Design review of a minibinder against a Draconibacterium STAS/SEC14 domain-containing protein

The target was a STAS/SEC14 domain-containing protein from Draconibacterium.

Target sequence: MTESKFKYEYKDRIVFKYYFGLVTVEDVRESWLSAINQNLFPDDVIGFVLDYRKAKFDIAPGRHNEIPEFYHQHPEVFEGTRVAIVTVRPEDVVYPMLIRMKDKGYQSIPFSTIEAAINWVSGL

Starting binder sequence: SNLTPEQREIQRKADKVTMRRLAAVGKKVYAEIRAANAAGSMKAKNAVLKKYEPILKKVEDDYEAAI

Predicted complex (target, then binder):
């Protein structure tokens, strides 16, 4: 049984990050920091596909802003990229919306399929 | 957190109300985004996002005022 809440894939200049289980703001921040510190992201990345479909977020109101704050603190990763977020449940769509309201230097949009997310990140 | 018991109760009530409001907004956003996706229109999807951003902003502002 895996305890990992996050899985990364890289394909065609897109980083895919899959989220699993109960996810806190601390989990999100630590997962990104770990990936950055391990140099997991190639220099040619044009964007990210964040797959929320198998996760449930345990985030108190107001603390959701800590996520875009983290992105703002790491322009070396996020500046100039497209960040697609994939959700399939009604209760999950508000978090991408709240986060996107604070976009700075990058652009984020929610999608209901991986295919649409890939198409948008790729510029199509 | 250095909140007093009274402050923790205020925040607990505000959290509950806010989560309920966010869930209600989420249902509406989801339905309209699904309709935009069915129409194959990124323009329609962006319009839905733009329509609900001020509504979500209001929910955020009300939360901040309550805590």

All structures and outcomes described here came from computed predictions of the interface, not from measurements.

The first variant made the changes G26->V and L56->V in the starting binder, the initial reference, and ranked far worse. In the binder's first helix, G26 had only grazed target P90, V93 and V94, whereas valine pressed against V93, V94 and M97. In the second helix, L56 had covered target M97, L98 and M101, and the shorter valine reached only M101. Binder V29 and Y30 also lost packing. Crowding at 26 and reduced hydrophobic coverage at 56 were both plausible causes, but this pair could not separate them.

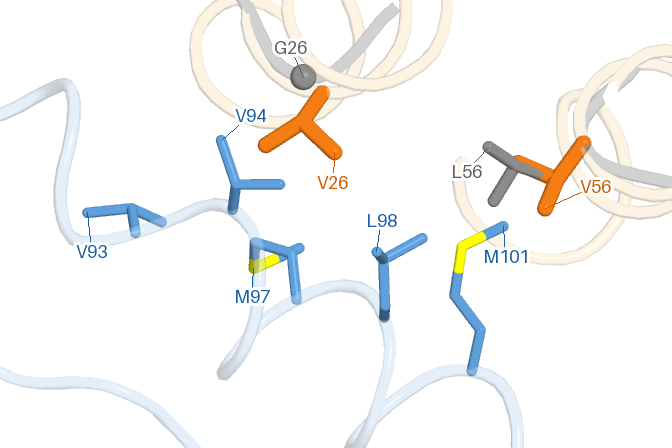
G26->V and L56->V near target V93, V94, M97, L98 and M101, with the old binder laid onto the new pose, old side chains in gray, new ones in orange and target residues in blue. The close-ups each come from a single predicted structure, whose polar contacts are dashed; the text goes by what most predictions agree on, which may be fewer bonds.

Combining G26->L with Y30->I was predicted to be strongly deleterious. In the reference, binder Y30 hydrogen-bonded to the backbone of target V88 and lay against V88, R89 and P90. An isoleucine side chain cannot make that bond, and leucine needs much more room than glycine. The variant could not be placed reliably on the target, however, so these explanations remained conjecture.

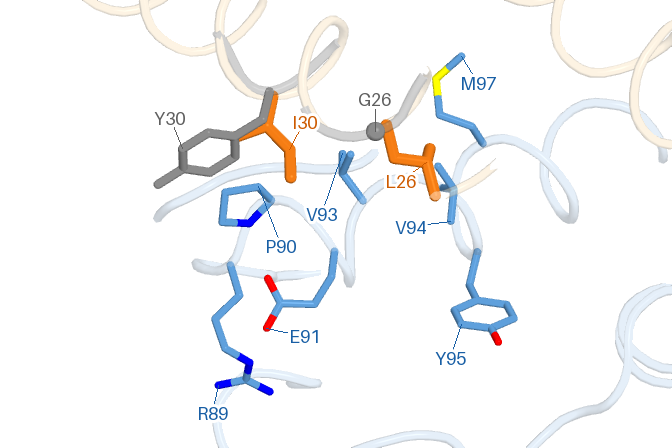
G26->L and Y30->I, with the variant laid onto the earlier design's pose, near target R89, P90, V93 and V94.

The change L22->I, in the first helix, was predicted to be neutral. Leucine had touched target L98, while isoleucine met V94 and Y95. Elsewhere, binder E60 gained a hydrogen bond to target N65, and binder L56 lost contact with target M101. One hydrophobic contact patch appeared to have been traded for another of similar value, and the starting design stayed the reference.

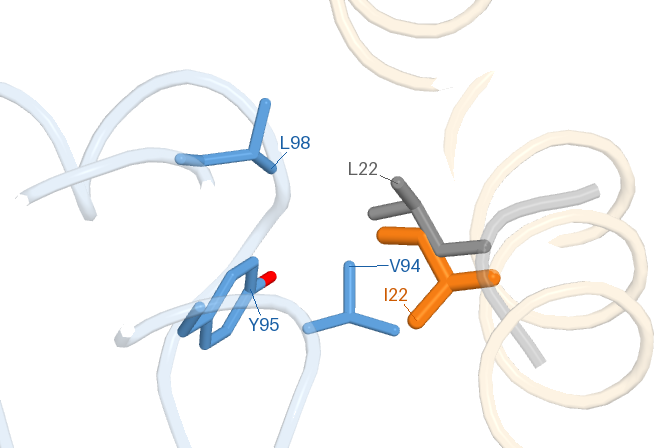
L22->I beside target V94, Y95 and L98.

A variant carrying Y30->H and I33->L ranked better and became the reference. Histidine kept a ring against target P90 but gave up tyrosine's hydrogen bond and its packing on V88 and R89. Leucine at 33 skimmed target V93, as isoleucine had, and also brushed P110. Binder K45 gained contact with target F111, while binder V29 lost target M97. These contacts did not readily explain the gain, and neither change could be credited alone, but the hydrogen bond to target V88 was evidently dispensable in this combination.

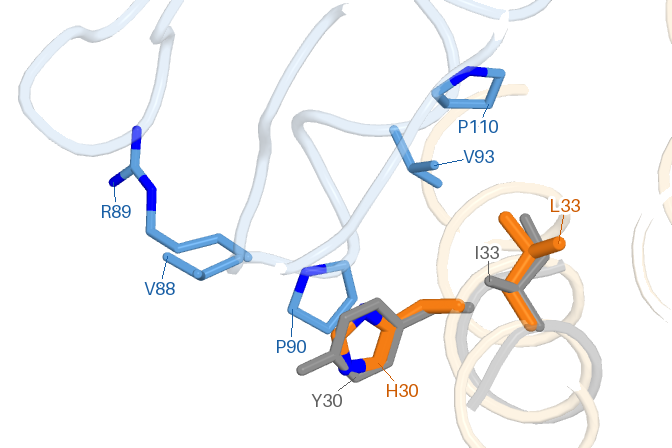
Y30->H and I33->L with target V88, R89, P90, V93 and P110.

On this new background, V29->L left the ranking about the same. Valine had rested on target V93, and the longer leucine reached M97 as well. Both side chains suited this nonpolar surface, but the extra reach brought no clear benefit and V29 was kept.

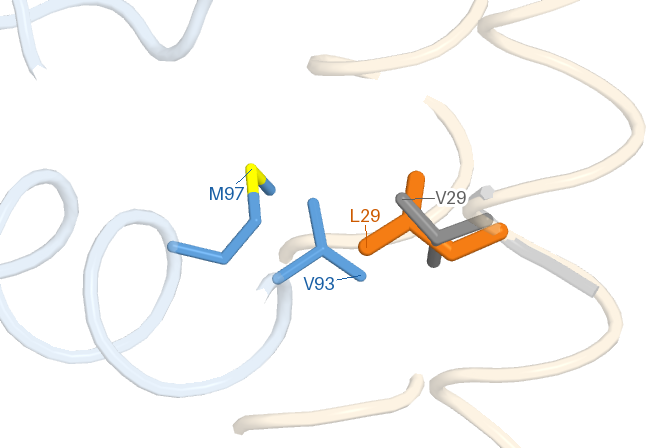
V29->L next to target V93 and M97.

In the second helix, E53->W was predicted to be neutral. Glutamate had formed a salt bridge with target R100 and leaned on M101, and tryptophan retained only the M101 contact. Binder V29, K45 and K57 picked up packing on target M97, I109 and M101, respectively. Either that packing offset the lost charge pair or the pair was worth little, as is common for salt bridges exposed to water. The change was not carried forward.

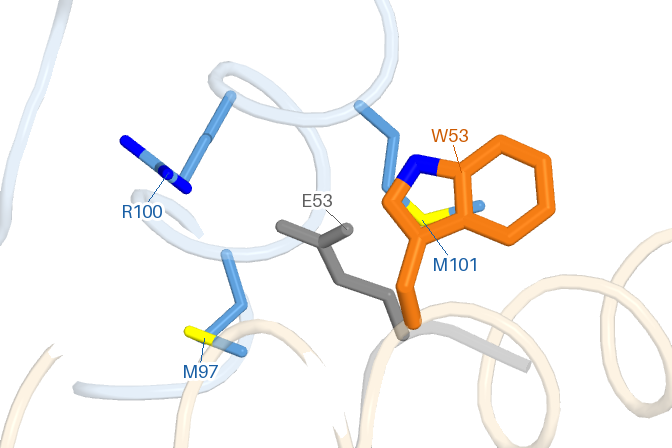
E53->W with target M97, R100 and M101.

The single change G26->F ranked far worse than the reference. Where glycine had scarcely met the target, the phenyl ring lay against its V93, V94 and M97, the same residues that valine had contacted. Added hydrophobic contact would ordinarily look attractive. A reasonable inference was that the helix already sat close to this patch, so that a side chain directed into it disturbed the fit.

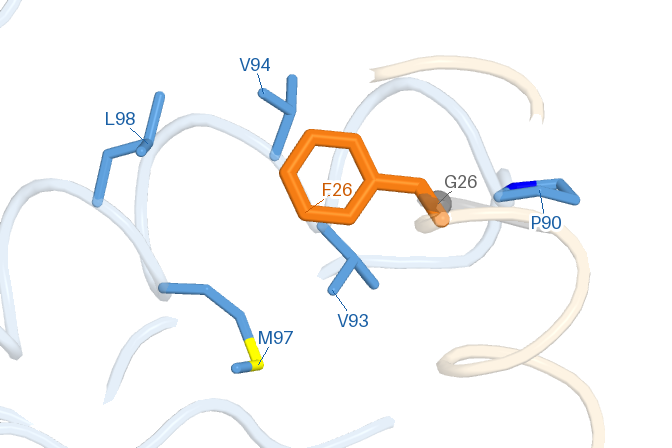
G26->F among target P90, V93, V94, M97 and L98.

With L49->I, the predicted effect was neutral and the reference stood. Both isomers packed against target M97, R100 and P110, while binder V29 gained target M97 and binder K57 gained target M101. This second-helix site seemed indifferent to where an aliphatic side chain of this size branched.

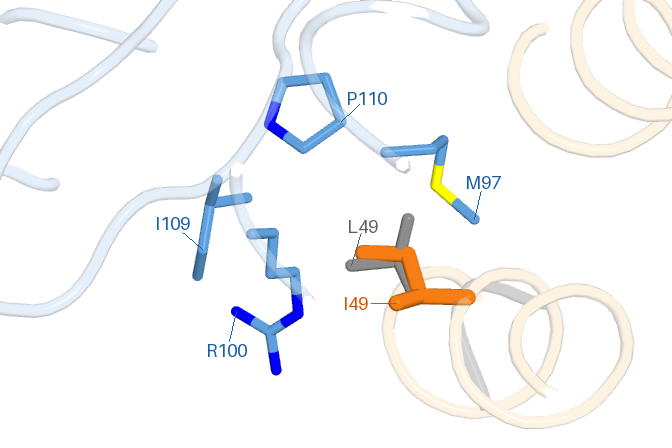
L49->I beside target M97, R100, I109 and P110.

The pair L49->Y and E60->R was predicted to be deleterious. Tyrosine kept leucine's partners and added target I109 and a hydrogen bond to the P110 backbone, and binder K27 and V29 gained packing too. Farther along the second helix, E60 had hydrogen-bonded to target H64 and rested against H64 and L98. Arginine replaced these contacts with a hydrogen bond to target N65 and brought a positive charge close to target K102. Repulsion and the loss of glutamate's contacts offered the likelier explanation, although a cost from the tyrosine could not be excluded.

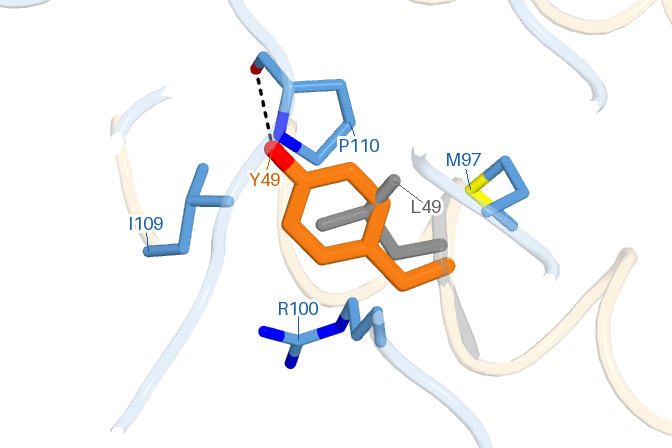
L49->Y with target M97, R100, I109 and P110.

When G26->I accompanied L49->Y, the variant ranked far worse. No dependable pose emerged, so its contacts could not be compared with glycine's light touch on the target or leucine's packing on target M97, R100 and P110. The result was consistent with the earlier trouble at binder position 26, but it did not isolate either change.

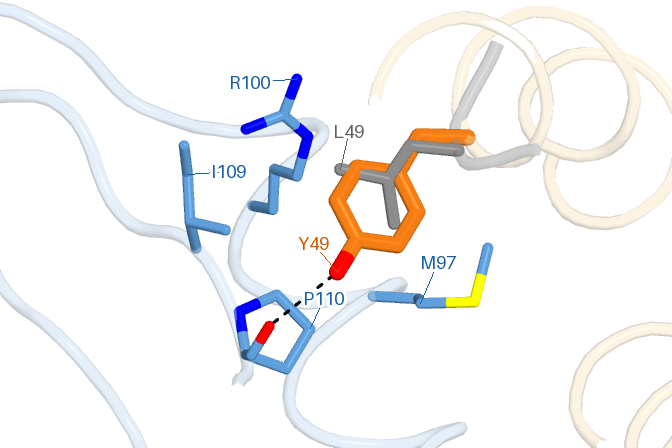
L49->Y in the variant that also carried G26->I, shown with target M97, R100, I109 and P110.

The change K45->H, in the second helix, was predicted to be beneficial and joined H30 and L33 in the reference. Like lysine, histidine hydrogen-bonded to the backbone of target P110 and packed against F111. The differences lay elsewhere: binder N37 gained a hydrogen bond to the target S112 backbone, and binder V29 and H30 reached target M97 and V88, while binder L49 and L56 lost target R100 and M101. A compact ring may have held the same interactions with less flexibility than lysine and let the neighboring helix settle more favorably.

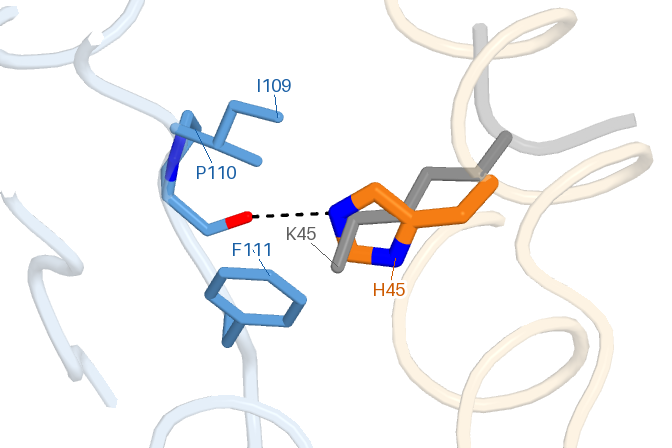
K45->H alongside target I109, P110 and F111.

Against the updated reference, L56->F ranked about level and was not adopted. Leucine covered target V94, M97 and L98, and phenylalanine extended this to M101. Binder E53 and K57 both lost their contact with that methionine, amid other small shifts, so the larger ring may simply have taken over packing that its neighbors had supplied.

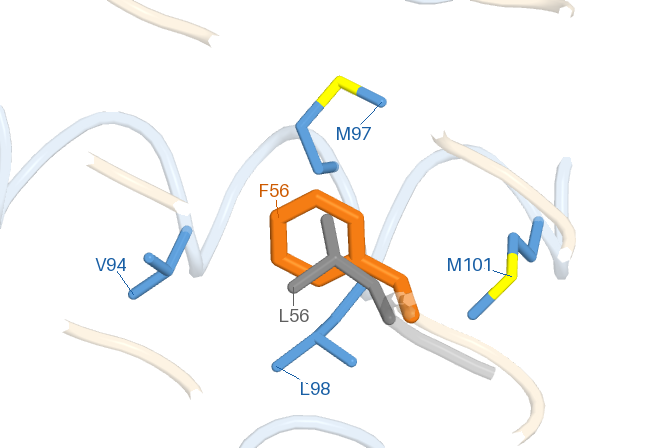
L56->F with target V94, M97, L98 and M101.

The prediction for G26->W was neutral. In place of glycine's marginal contacts, tryptophan lay against target P90, E91 and V94, while binder K27 gained target P90 and binder L56 lost target V94. Unlike valine and phenylalanine, it did not press on target V93 and M97. This suggested that the direction of a side chain mattered more here than its size, although the reference had also changed since those variants. Glycine was retained.

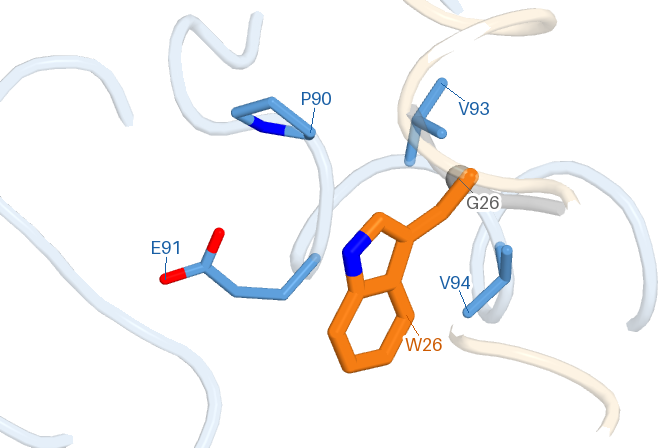
G26->W near target P90, E91, V93 and V94.

Together, R34->H and N37->Q in the first helix made no appreciable difference to the ranking. Arginine had hardly reached target S112, whereas histidine packed against it and formed a hydrogen bond. Glutamine preserved asparagine's bonds to the side chain and backbone of target S112 and its contact with A116, and added F111. Since the reference already engaged that serine, further polar contact may have done little more than repay the cost of displacing water. Neither change was kept.

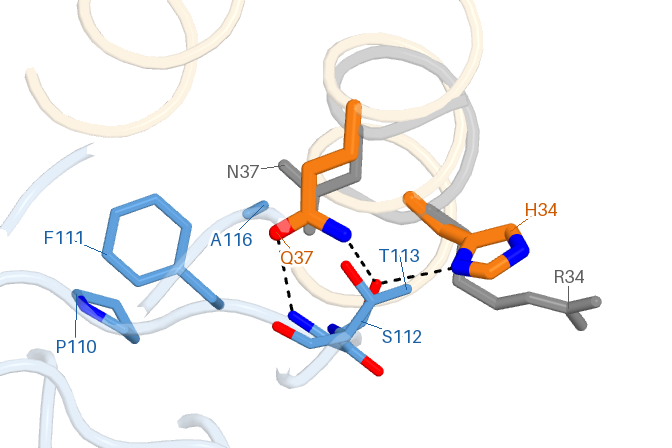
R34->H and N37->Q with target P110, F111, S112, T113 and A116.

The variant with M19->E ranked alongside the reference and did not replace it. Both side chains rested on target P61, in a loop. Glutamate's methylene groups could presumably supply this modest contact while its charge stayed in solvent.

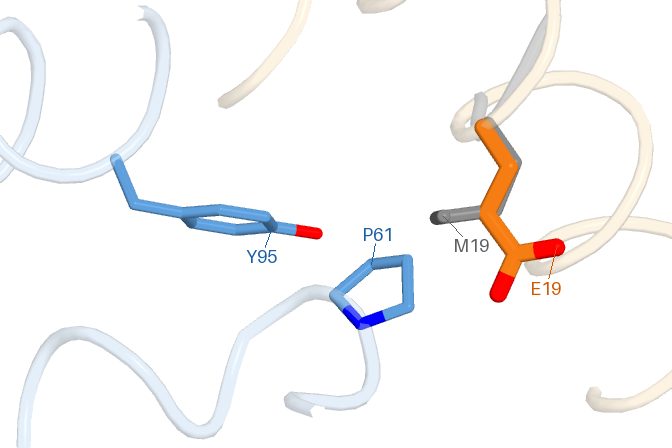
M19->E near target P61 and Y95.

At the adjacent binder position, T18->I was predicted to be neutral. Isoleucine touched target P61 just as threonine had, and binder L56 lost contact with target V94. Both side chains are branched at the beta carbon, and the more hydrophobic one apparently found nothing further to cover, so threonine stayed.

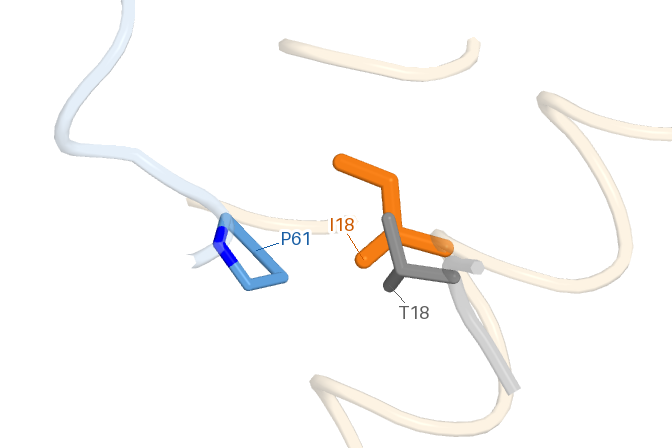
T18->I beside target P61.

Introducing L33->E left the ranking essentially unchanged. Leucine had sat at the fringe of target V93, P110 and S112, whereas glutamate packed against F111 and hydrogen-bonded to its backbone. In exchange, binder H30 lost target V88, and binder N37 lost both target A116 and its bond to the S112 backbone. The gains and losses seemed to cancel, and the reference kept leucine.

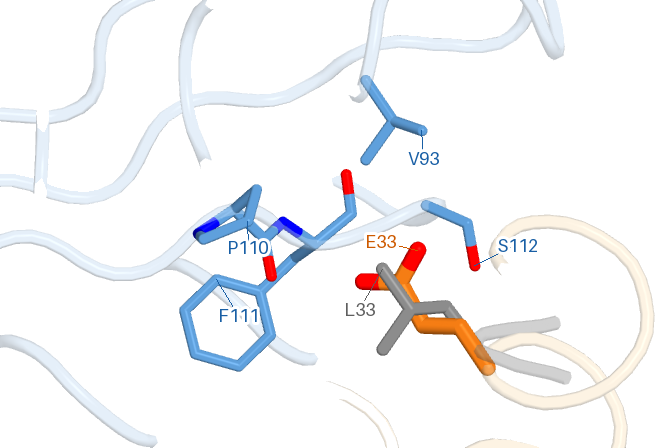
L33->E with target V93, P110, F111 and S112.

The changes M42->H and Y63->R, at opposite ends of the second helix, were jointly predicted to be neutral and were not retained. Methionine had packed against target I109, F111 and W120, while histidine only brushed L124. Contact with target I109 also passed from binder L49 to H45. Arginine reproduced tyrosine's packing on target P61 and its hydrogen bond to that residue's backbone, as a long donor side chain can. The methionine's packing thus appeared dispensable, unless the arginine masked its loss.

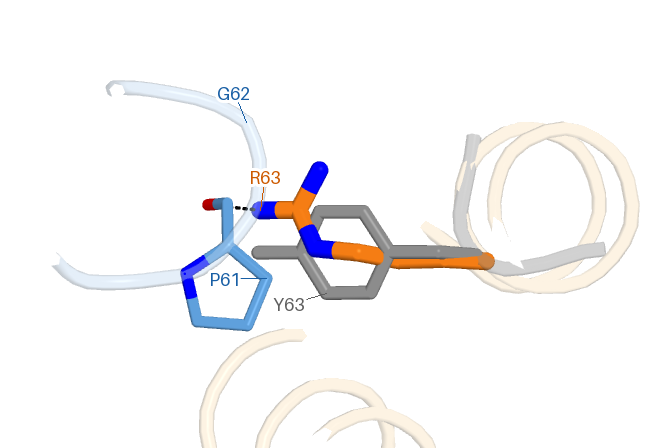
Y63->R next to target P61 and G62.

The best design overall carried Y30->H, I33->L and K45->H. It ranked far better than the start, and its interface was predicted with confidence.

Final binder sequence: SNLTPEQREIQRKADKVTMRRLAAVGKKVHAELRAANAAGSMKAHNAVLKKYEPILKKVEDDYEAAI

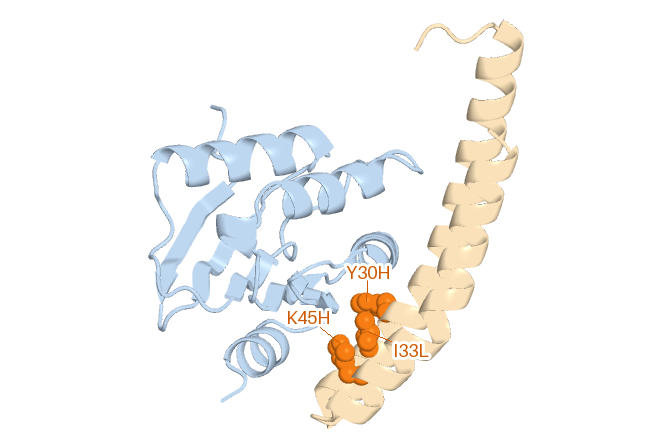
The whole final complex, with the target in pale blue, the binder in pale orange and the side chains from Y30->H, I33->L and K45->H as orange spheres.

The predictions favored a binder that covered the target's helical patch of V93, V94, M97 and L98 with nonpolar side chains, supplied by binder L22, V29, L49 and L56. Similar or larger hydrophobic residues were tolerated there without clear gain. Beside that patch, they preferred histidine at binder 45, against target P110 and F111, and the pairing of binder H30 and L33 near target P90 and V93. An amide at binder 37 served target S112, and either tyrosine or arginine at binder 63 donated a hydrogen bond to the target P61 backbone. Binder positions 18, 19, 42 and 53 accepted the quite different side chains tried.

The clearest thing to avoid, by these predictions, was a side chain at binder 26 directed into target V93 and M97. Glycine was the safe choice, and tryptophan lying toward target P90 and E91 merely matched it. On the weaker evidence of paired changes, the predictions also favored keeping binder 56 at least as large as leucine, and keeping glutamate rather than a positive charge at binder 60, beside target H64, N65 and K102.